Scientist: Our target is an ArsR-type helix-turn-helix domain from a DPANN archaeon, and the binder is a nanobody.

Target: MVKKEVKIFKALADETRIKVVEFLKDSEKCVCEIIPMTGKSQPAVSQHLRILSEADILGSRKDGTSIYYRVKDKRVLDAIRMLKQD

Starting nanobody: QVQLQESGGGLVQAGGSLRLSCAASGNISSSDWRGWYRQAPGKERELVAGIFGRRSTNYADSVKGRFTISRDNAKNTVYLQMNSLKPEDTAVYYCAVLKRVSGSADNYKWYWGQGTQVTVSS

Where is the site?

Colleague: It spans the target's helical residues V31, C32, E33, I35 and P36, with F23 and Q42 nearby, and a strand-and-loop region around T65 and I67. Numbering is sequential along each chain, without an antibody scheme. All structures and binding effects here are computed, and only experiments could confirm them.

Scientist: The starting nanobody is our baseline. In CDR1, W33 rests on target P36; in CDR3, R100 hydrogen-bonds to target T65 and N107 grazes Q42. What do W33L, R100Q and N107Q together do to binding?

Colleague: They weaken predicted binding greatly. The new residues keep those contacts, though binder N58 leaves target F23. Leucine may cover the proline less well than tryptophan, but no substitution is isolated.

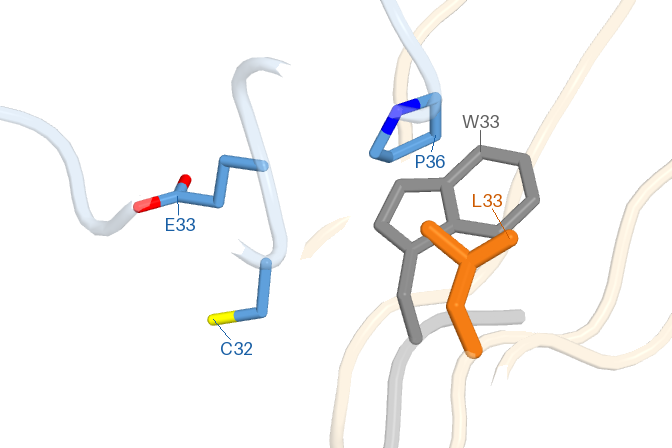
W33L near target C32, E33 and P36, with the old side chain gray, the new one orange and target residues blue. Throughout, dashed lines are the polar contacts of just the one model drawn; some don't hold up in repeat predictions, and the text doesn't count them.

Scientist: In CDR2, F52 lies against target C30, C32 and E33, and N58 against F23. Will the target be bound less tightly after F52I and N58Q?

Colleague: No, about equally tightly in the prediction, so the baseline stays. I52 keeps C32 and E33, while Q58 only brushes the target. A smaller hydrophobic residue seems adequate at 52.

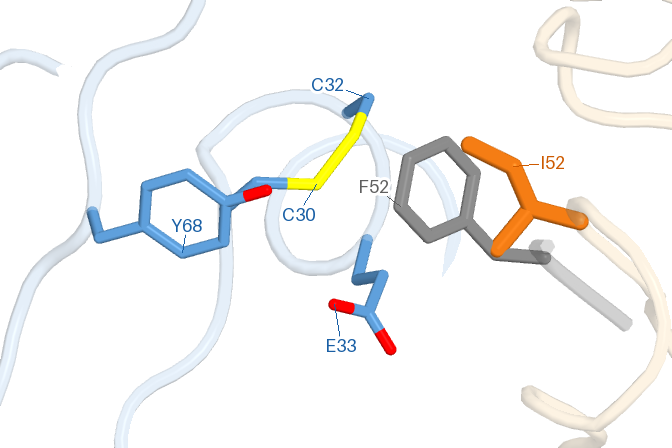
F52I beside target C30, C32, E33 and Y68.

Scientist: In CDR3, L98 touches target I35 and P36. Y108 covers target V31, C32 and I35, with a backbone hydrogen bond to Q42. Up, down or flat for L98T with Y108L?

Colleague: Flat, as modelled, and neither is kept. T98 makes little contact, but L108 still covers C32 and I35. That nonpolar packing, plus a new salt bridge from binder E44 to target K40, may compensate.

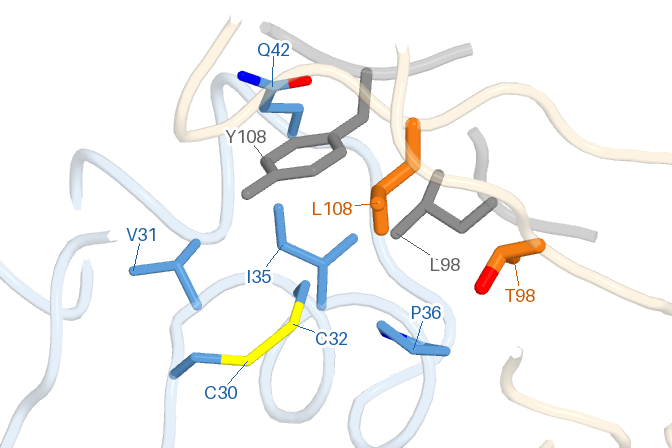
Y108L and L98T with target V31, C32, I35 and P36.

Scientist: Another variant changes R100 and Y108 along with D106, which touches target I67 and bonds to Q42 through its backbone. Does binding rise after R100Q, D106K and Y108Q?

Colleague: No, it is predicted to fall. The hydrogen bonds to T65 and Q42 disappear, and Q108 leaves V31, C32 and I35. Polar glutamine probably suits that hydrophobic patch poorly.

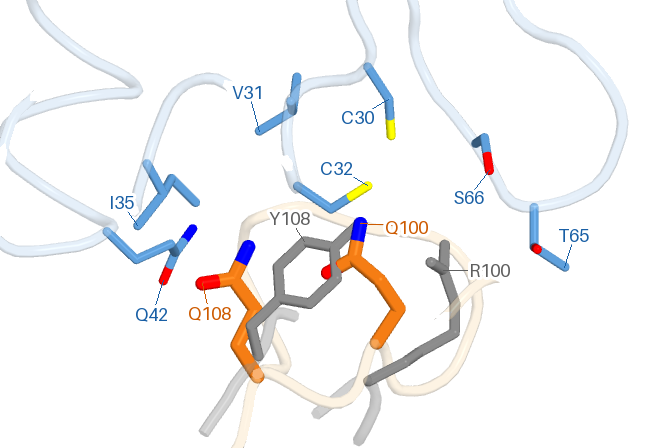
Y108Q and R100Q with target V31, C32, I35 and T65.

Scientist: W110 sits on target I35 and P36, N58 on F23 and D106 on I67. What's the verdict on N58G, D106L and W110A?

Colleague: Unfavorable: much weaker predicted binding. L106 finds target V31, but G58 hardly reaches F23 and A110 has no lasting contact. Removing the large ring from a nonpolar surface plausibly contributes.

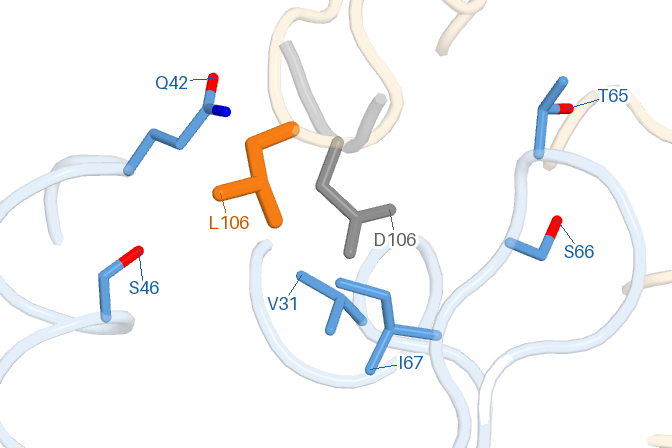
D106L among target V31, Q42, S46 and I67.

Scientist: S56 in CDR2 hydrogen-bonds to target E33, while L98 and Y108 share I35. What do S56D, L98N and Y108S do?

Colleague: They sharply weaken predicted binding, and no reliable pose emerges. Aspartate could repel E33, and the two polar replacements could leave the hydrophobic patch poorly covered.

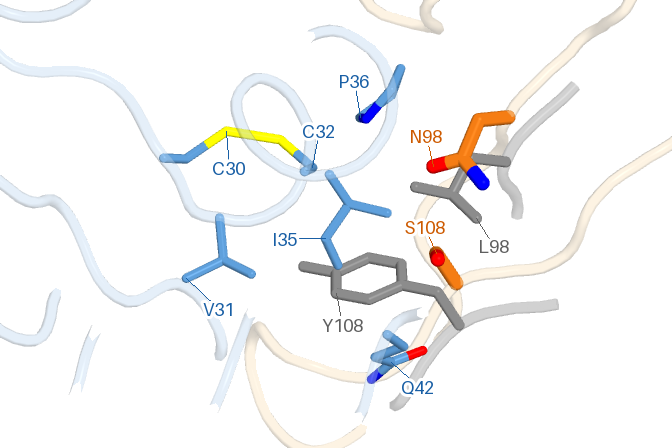
Y108S and L98N with target C32, I35 and P36.

Scientist: Take that same pair on target I35. Is binding looser after L98M and Y108Q?

Colleague: Yes, the prediction is far looser, with the pose uncertain. Methionine remains nonpolar, so I suspect the glutamine, though neither is tested alone.

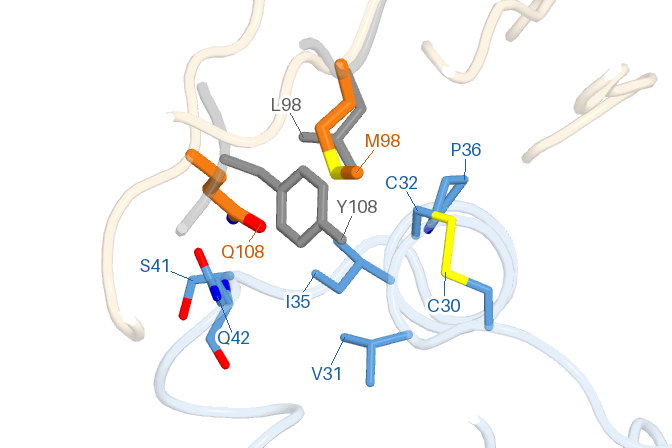
Y108Q and L98M laid onto the earlier design's pose, near target C32, I35 and P36.

Scientist: R100 bonds to target T65, and Y108 covers V31, C32 and I35. Up, down or flat for R100H with Y108T?

Colleague: Down, computationally. H100 keeps a bond to the T65 backbone, but T108 touches only Q42. Threonine is probably too small and polar to cover the patch.

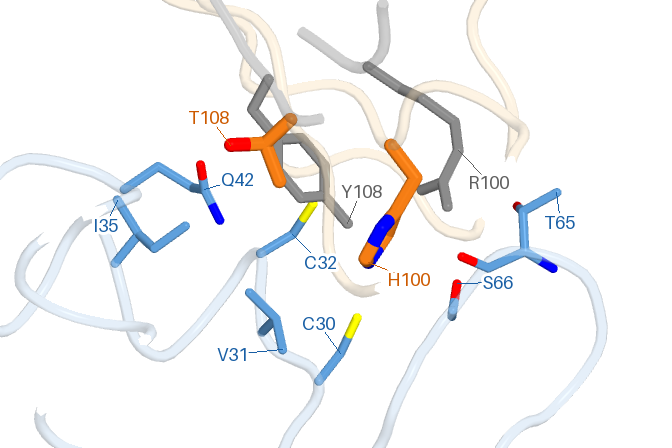
Y108T and R100H with target C32, I35, Q42 and T65.

Scientist: F52 contacts target C30, C32 and E33, and N107 skims Q42. Does binding rise with F52L and N107Y?

Colleague: No, it is expected to stay flat, and the baseline stands. Like isoleucine, L52 gives up only C30. Y107 remains peripheral, so its ring apparently adds little.

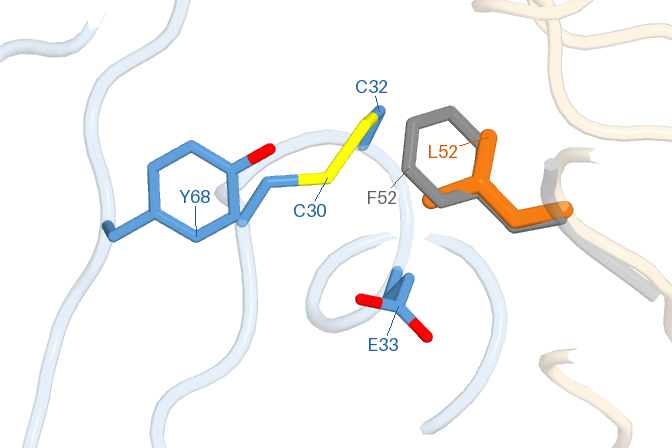
F52L beside target C30, C32 and E33.

Scientist: Now F52 again, with R100, which bonds to target T65, and A105, which grazes it. What's the verdict on F52Y, R100N and A105P?

Colleague: Favorable: stronger predicted binding, and this becomes the baseline. Y52 adds hydrogen bonds to target S66 and Y68, and N100 retains the T65 backbone bond. P105 meets target I67 and Q42, and may stiffen CDR3. The credit can't be divided.

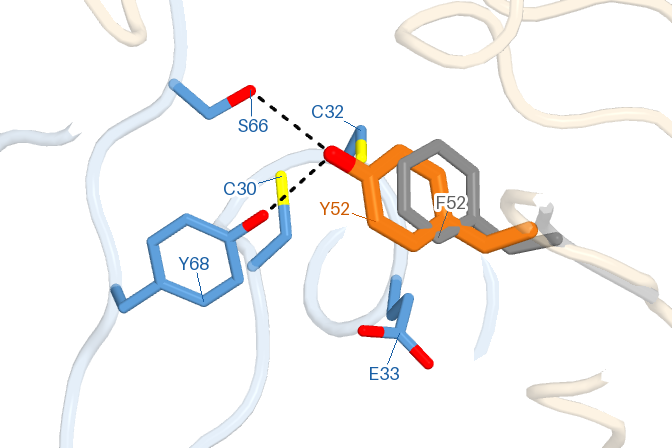
F52Y with target C32, E33, S66 and Y68.

Scientist: Here L98 touches target C32, I35 and P36; Y108 touches V31, C32, I35 and Q42; and S104 has no steady partner. What do L98F, S104L and Y108F do?

Colleague: They weaken modelled binding. Both rings keep the packing, but 108 loses its Q42 hydrogen bond, binder W33 leaves target C32, and Y52 loses its bond to Y68. The bulkier F98 may crowd its neighbors.

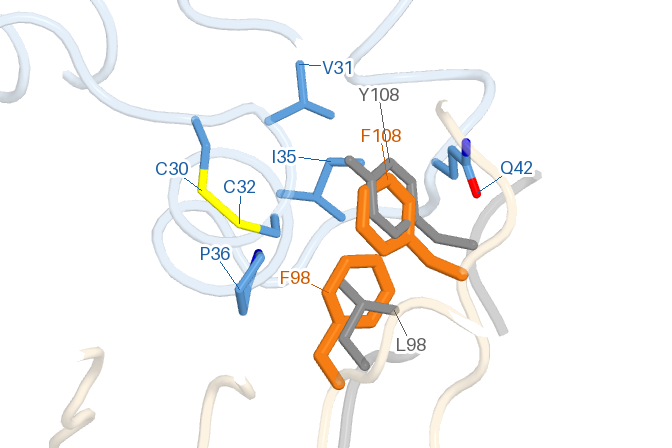
Y108F and L98F with target V31, C32, I35 and P36.

Scientist: Y52 bonds to target S66 and Y68, and S102 brushes T65. Will binding be looser after Y52F and S102N?

Colleague: No, it is predicted to be about as tight, and we keep the baseline. Both hydrogen bonds vanish and N102 has no stable contact, suggesting that the hydroxyl at 52 is dispensable.

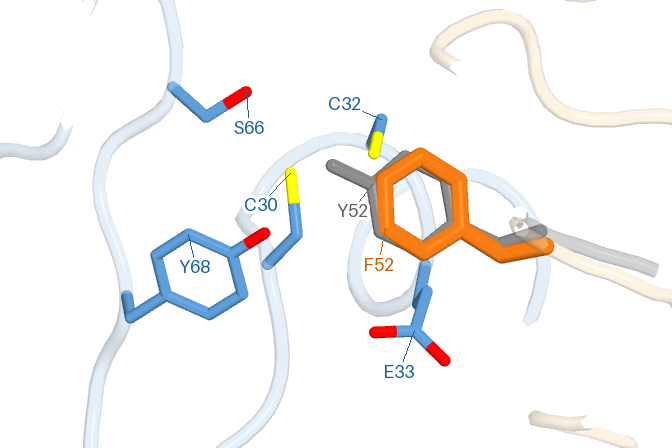
Y52F with target C32, S66 and Y68.

Scientist: N100 bonds to the target's T65 backbone, and Y108 covers the I35 patch. Up, down or flat for N100G with Y108P?

Colleague: Far down in the prediction, without a trustworthy pose. Glycine removes a polar side chain, while proline removes the aromatic ring and backbone NH, possibly distorting CDR3.

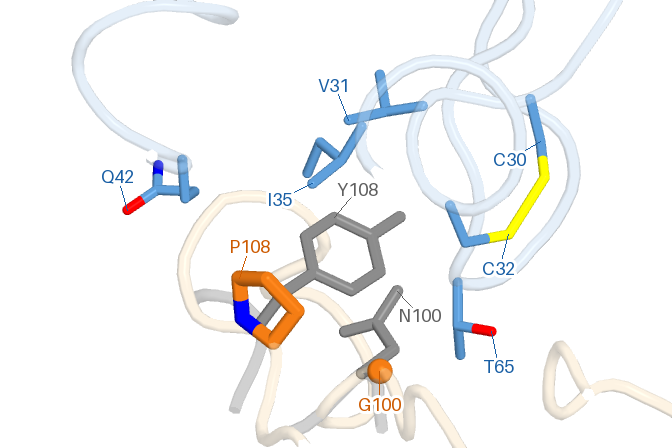
Y108P and N100G with target C32, I35, Q42 and T65.

Scientist: N58 touches target F23, L98 spans C32, I35 and P36, and D106 bonds to Q42 and S46. Does binding rise after N58D, L98I and D106E?

Colleague: No, computed binding falls. D58 keeps F23, but I98 reaches only P36 and E106 loses S46. Since T98 was tolerated with little contact, the longer acid or the new charge at 58 may matter more.

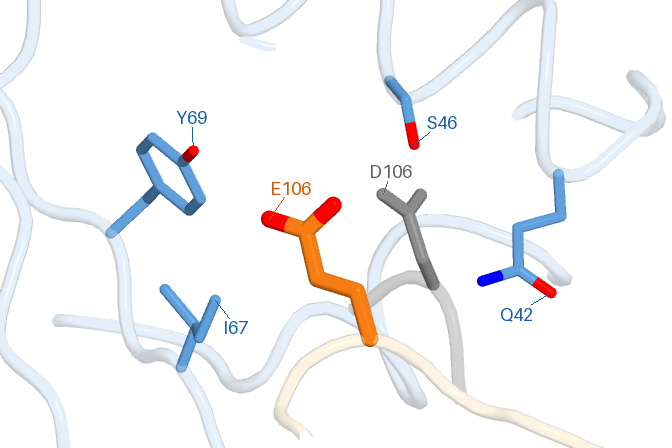
D106E near target Q42, S46 and I67, with the old binder laid onto the new pose.

Scientist: Consider D106, bonded to target S46, and Y108 on the hydrophobic patch. What's the verdict on D106S and Y108I?

Colleague: Unfavorable: far weaker predicted binding. S106 loses S46, and I108 keeps I35 and Q42 but misses V31 and C32. Given leucine's earlier showing, shape probably matters alongside hydrophobicity.

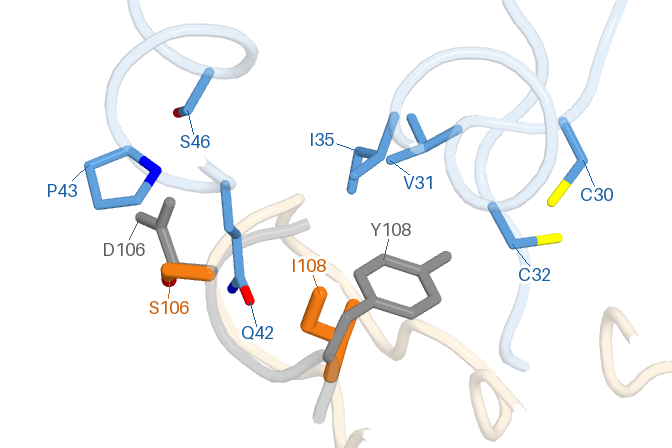
Y108I and D106S with target C32, I35, Q42 and S46.

Scientist: S102 skims target T65, S104 has no regular contact, and Y108 covers the patch. What do S102P, S104W and Y108T do?

Colleague: They weaken predicted binding. P102 and W104 find no steady partners. T108 hydrogen-bonds to Q42, which apparently cannot replace packing on V31, C32 and I35.

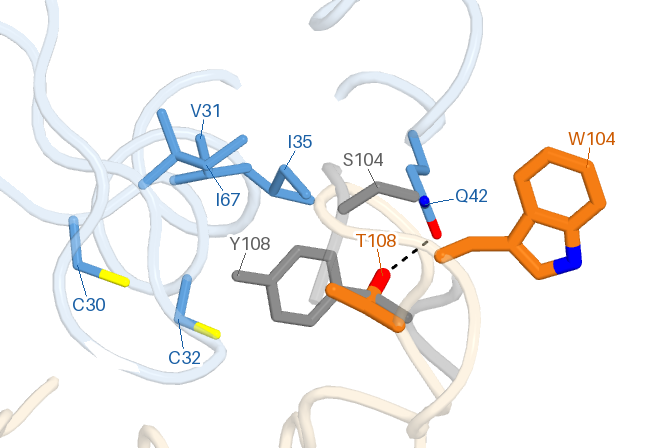
Y108T and S104W with target V31, C32, I35 and Q42.

Scientist: With N58 on target F23, S104 free and Y108 on the patch, is binding looser after N58Y, S104A and Y108F?

Colleague: Yes, looser as modelled. Y58 keeps F23 and A104 stays free, while F108 misses V31 and binder P105 leaves target I67. These modest shifts don't identify a cause.

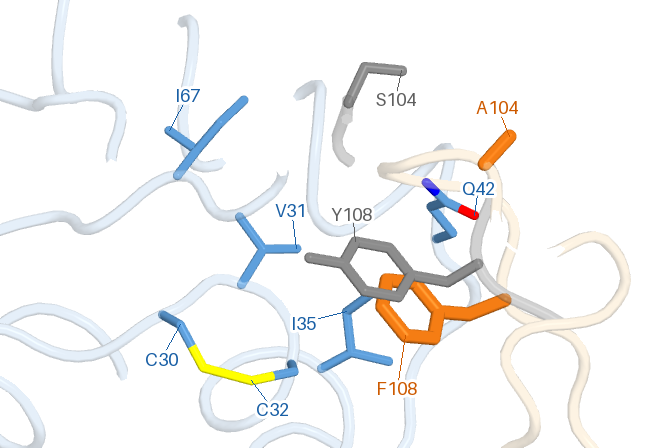
Y108F and S104A with target V31, C32, I35 and I67.

Scientist: S102 grazes target T65, and Y108 touches V31, C32, I35 and Q42. Up, down or flat for S102G with Y108F?

Colleague: Up, by prediction, giving a new baseline. F108 keeps that packing, though not the Q42 hydrogen bond. Binder N100 gains a bond to T65, and D106 bonds to the backbones of T65 and I67. Glycine may let the loop settle closer. The earlier F108 variants may have suffered from their other substitutions.

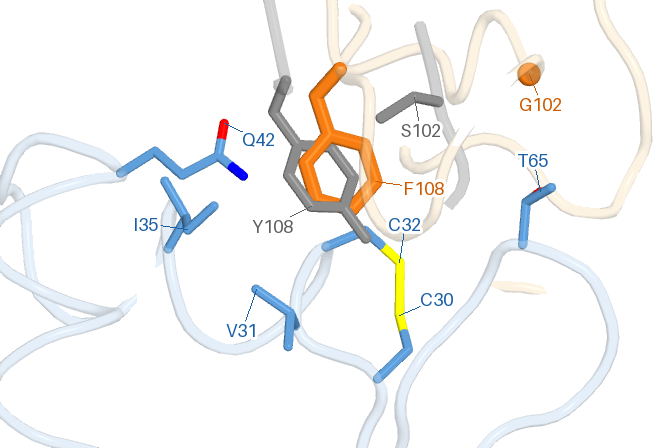
Y108F and S102G with target C32, I35, Q42 and T65.

Scientist: In CDR1, neither I28 nor S31 contacts the target steadily. Does binding rise after I28V and S31K?

Colleague: Yes, predicted binding rises, and both carry forward. V28 still has no steady contact, but K31 forms a salt bridge with target D63, the likelier source of the gain.

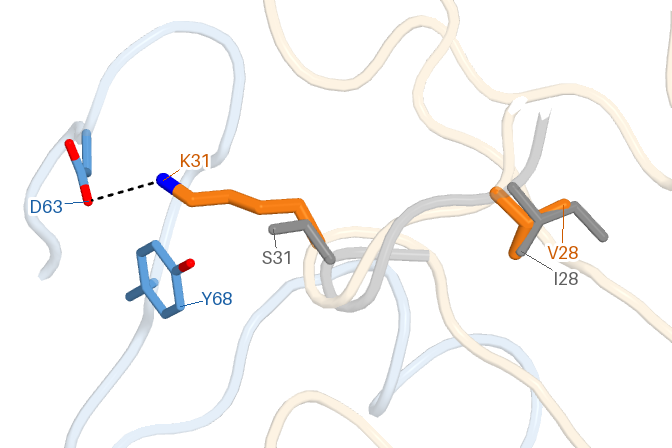
S31K and I28V with target D63 and Y68.

Scientist: Which design is best overall?

Colleague: That one, carrying I28V, S31K, F52Y, R100N, S102G, A105P and Y108F. It is predicted to bind far better than the start, with a confidently modelled interface.

Final nanobody: QVQLQESGGGLVQAGGSLRLSCAASGNVSSKDWRGWYRQAPGKERELVAGIYGRRSTNYADSVKGRFTISRDNAKNTVYLQMNSLKPEDTAVYYCAVLKNVGGSPDNFKWYWGQGTQVTVSS

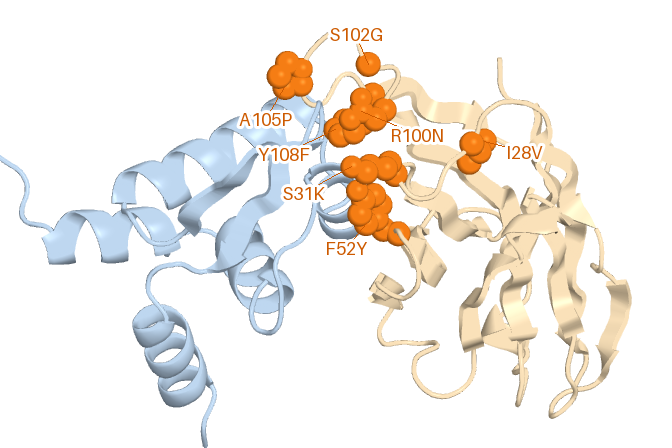
The final complex, with the target pale blue, the binder pale orange and side chains that differ from the start as orange spheres.

Scientist: So what does this target want?

Colleague: The predictions favor nonpolar cover over its V31, C32, I35 and P36, supplied by binder W33, L98, W110 and an aromatic residue at 108. Position 52 accepts several hydrophobic or aromatic side chains. Around that core, they favor binder S56 bonding to target E33, N58 against F23, N100 and D106 bonding around T65 and I67, and a positive K31 facing D63. Glycine at 102 and proline at 105 may help shape CDR3.

Because substitutions came in groups, the warnings are inferences. The predictions argue against small or polar residues or proline at 108, shrinking either tryptophan, replacing D106, and placing an acid opposite target E33.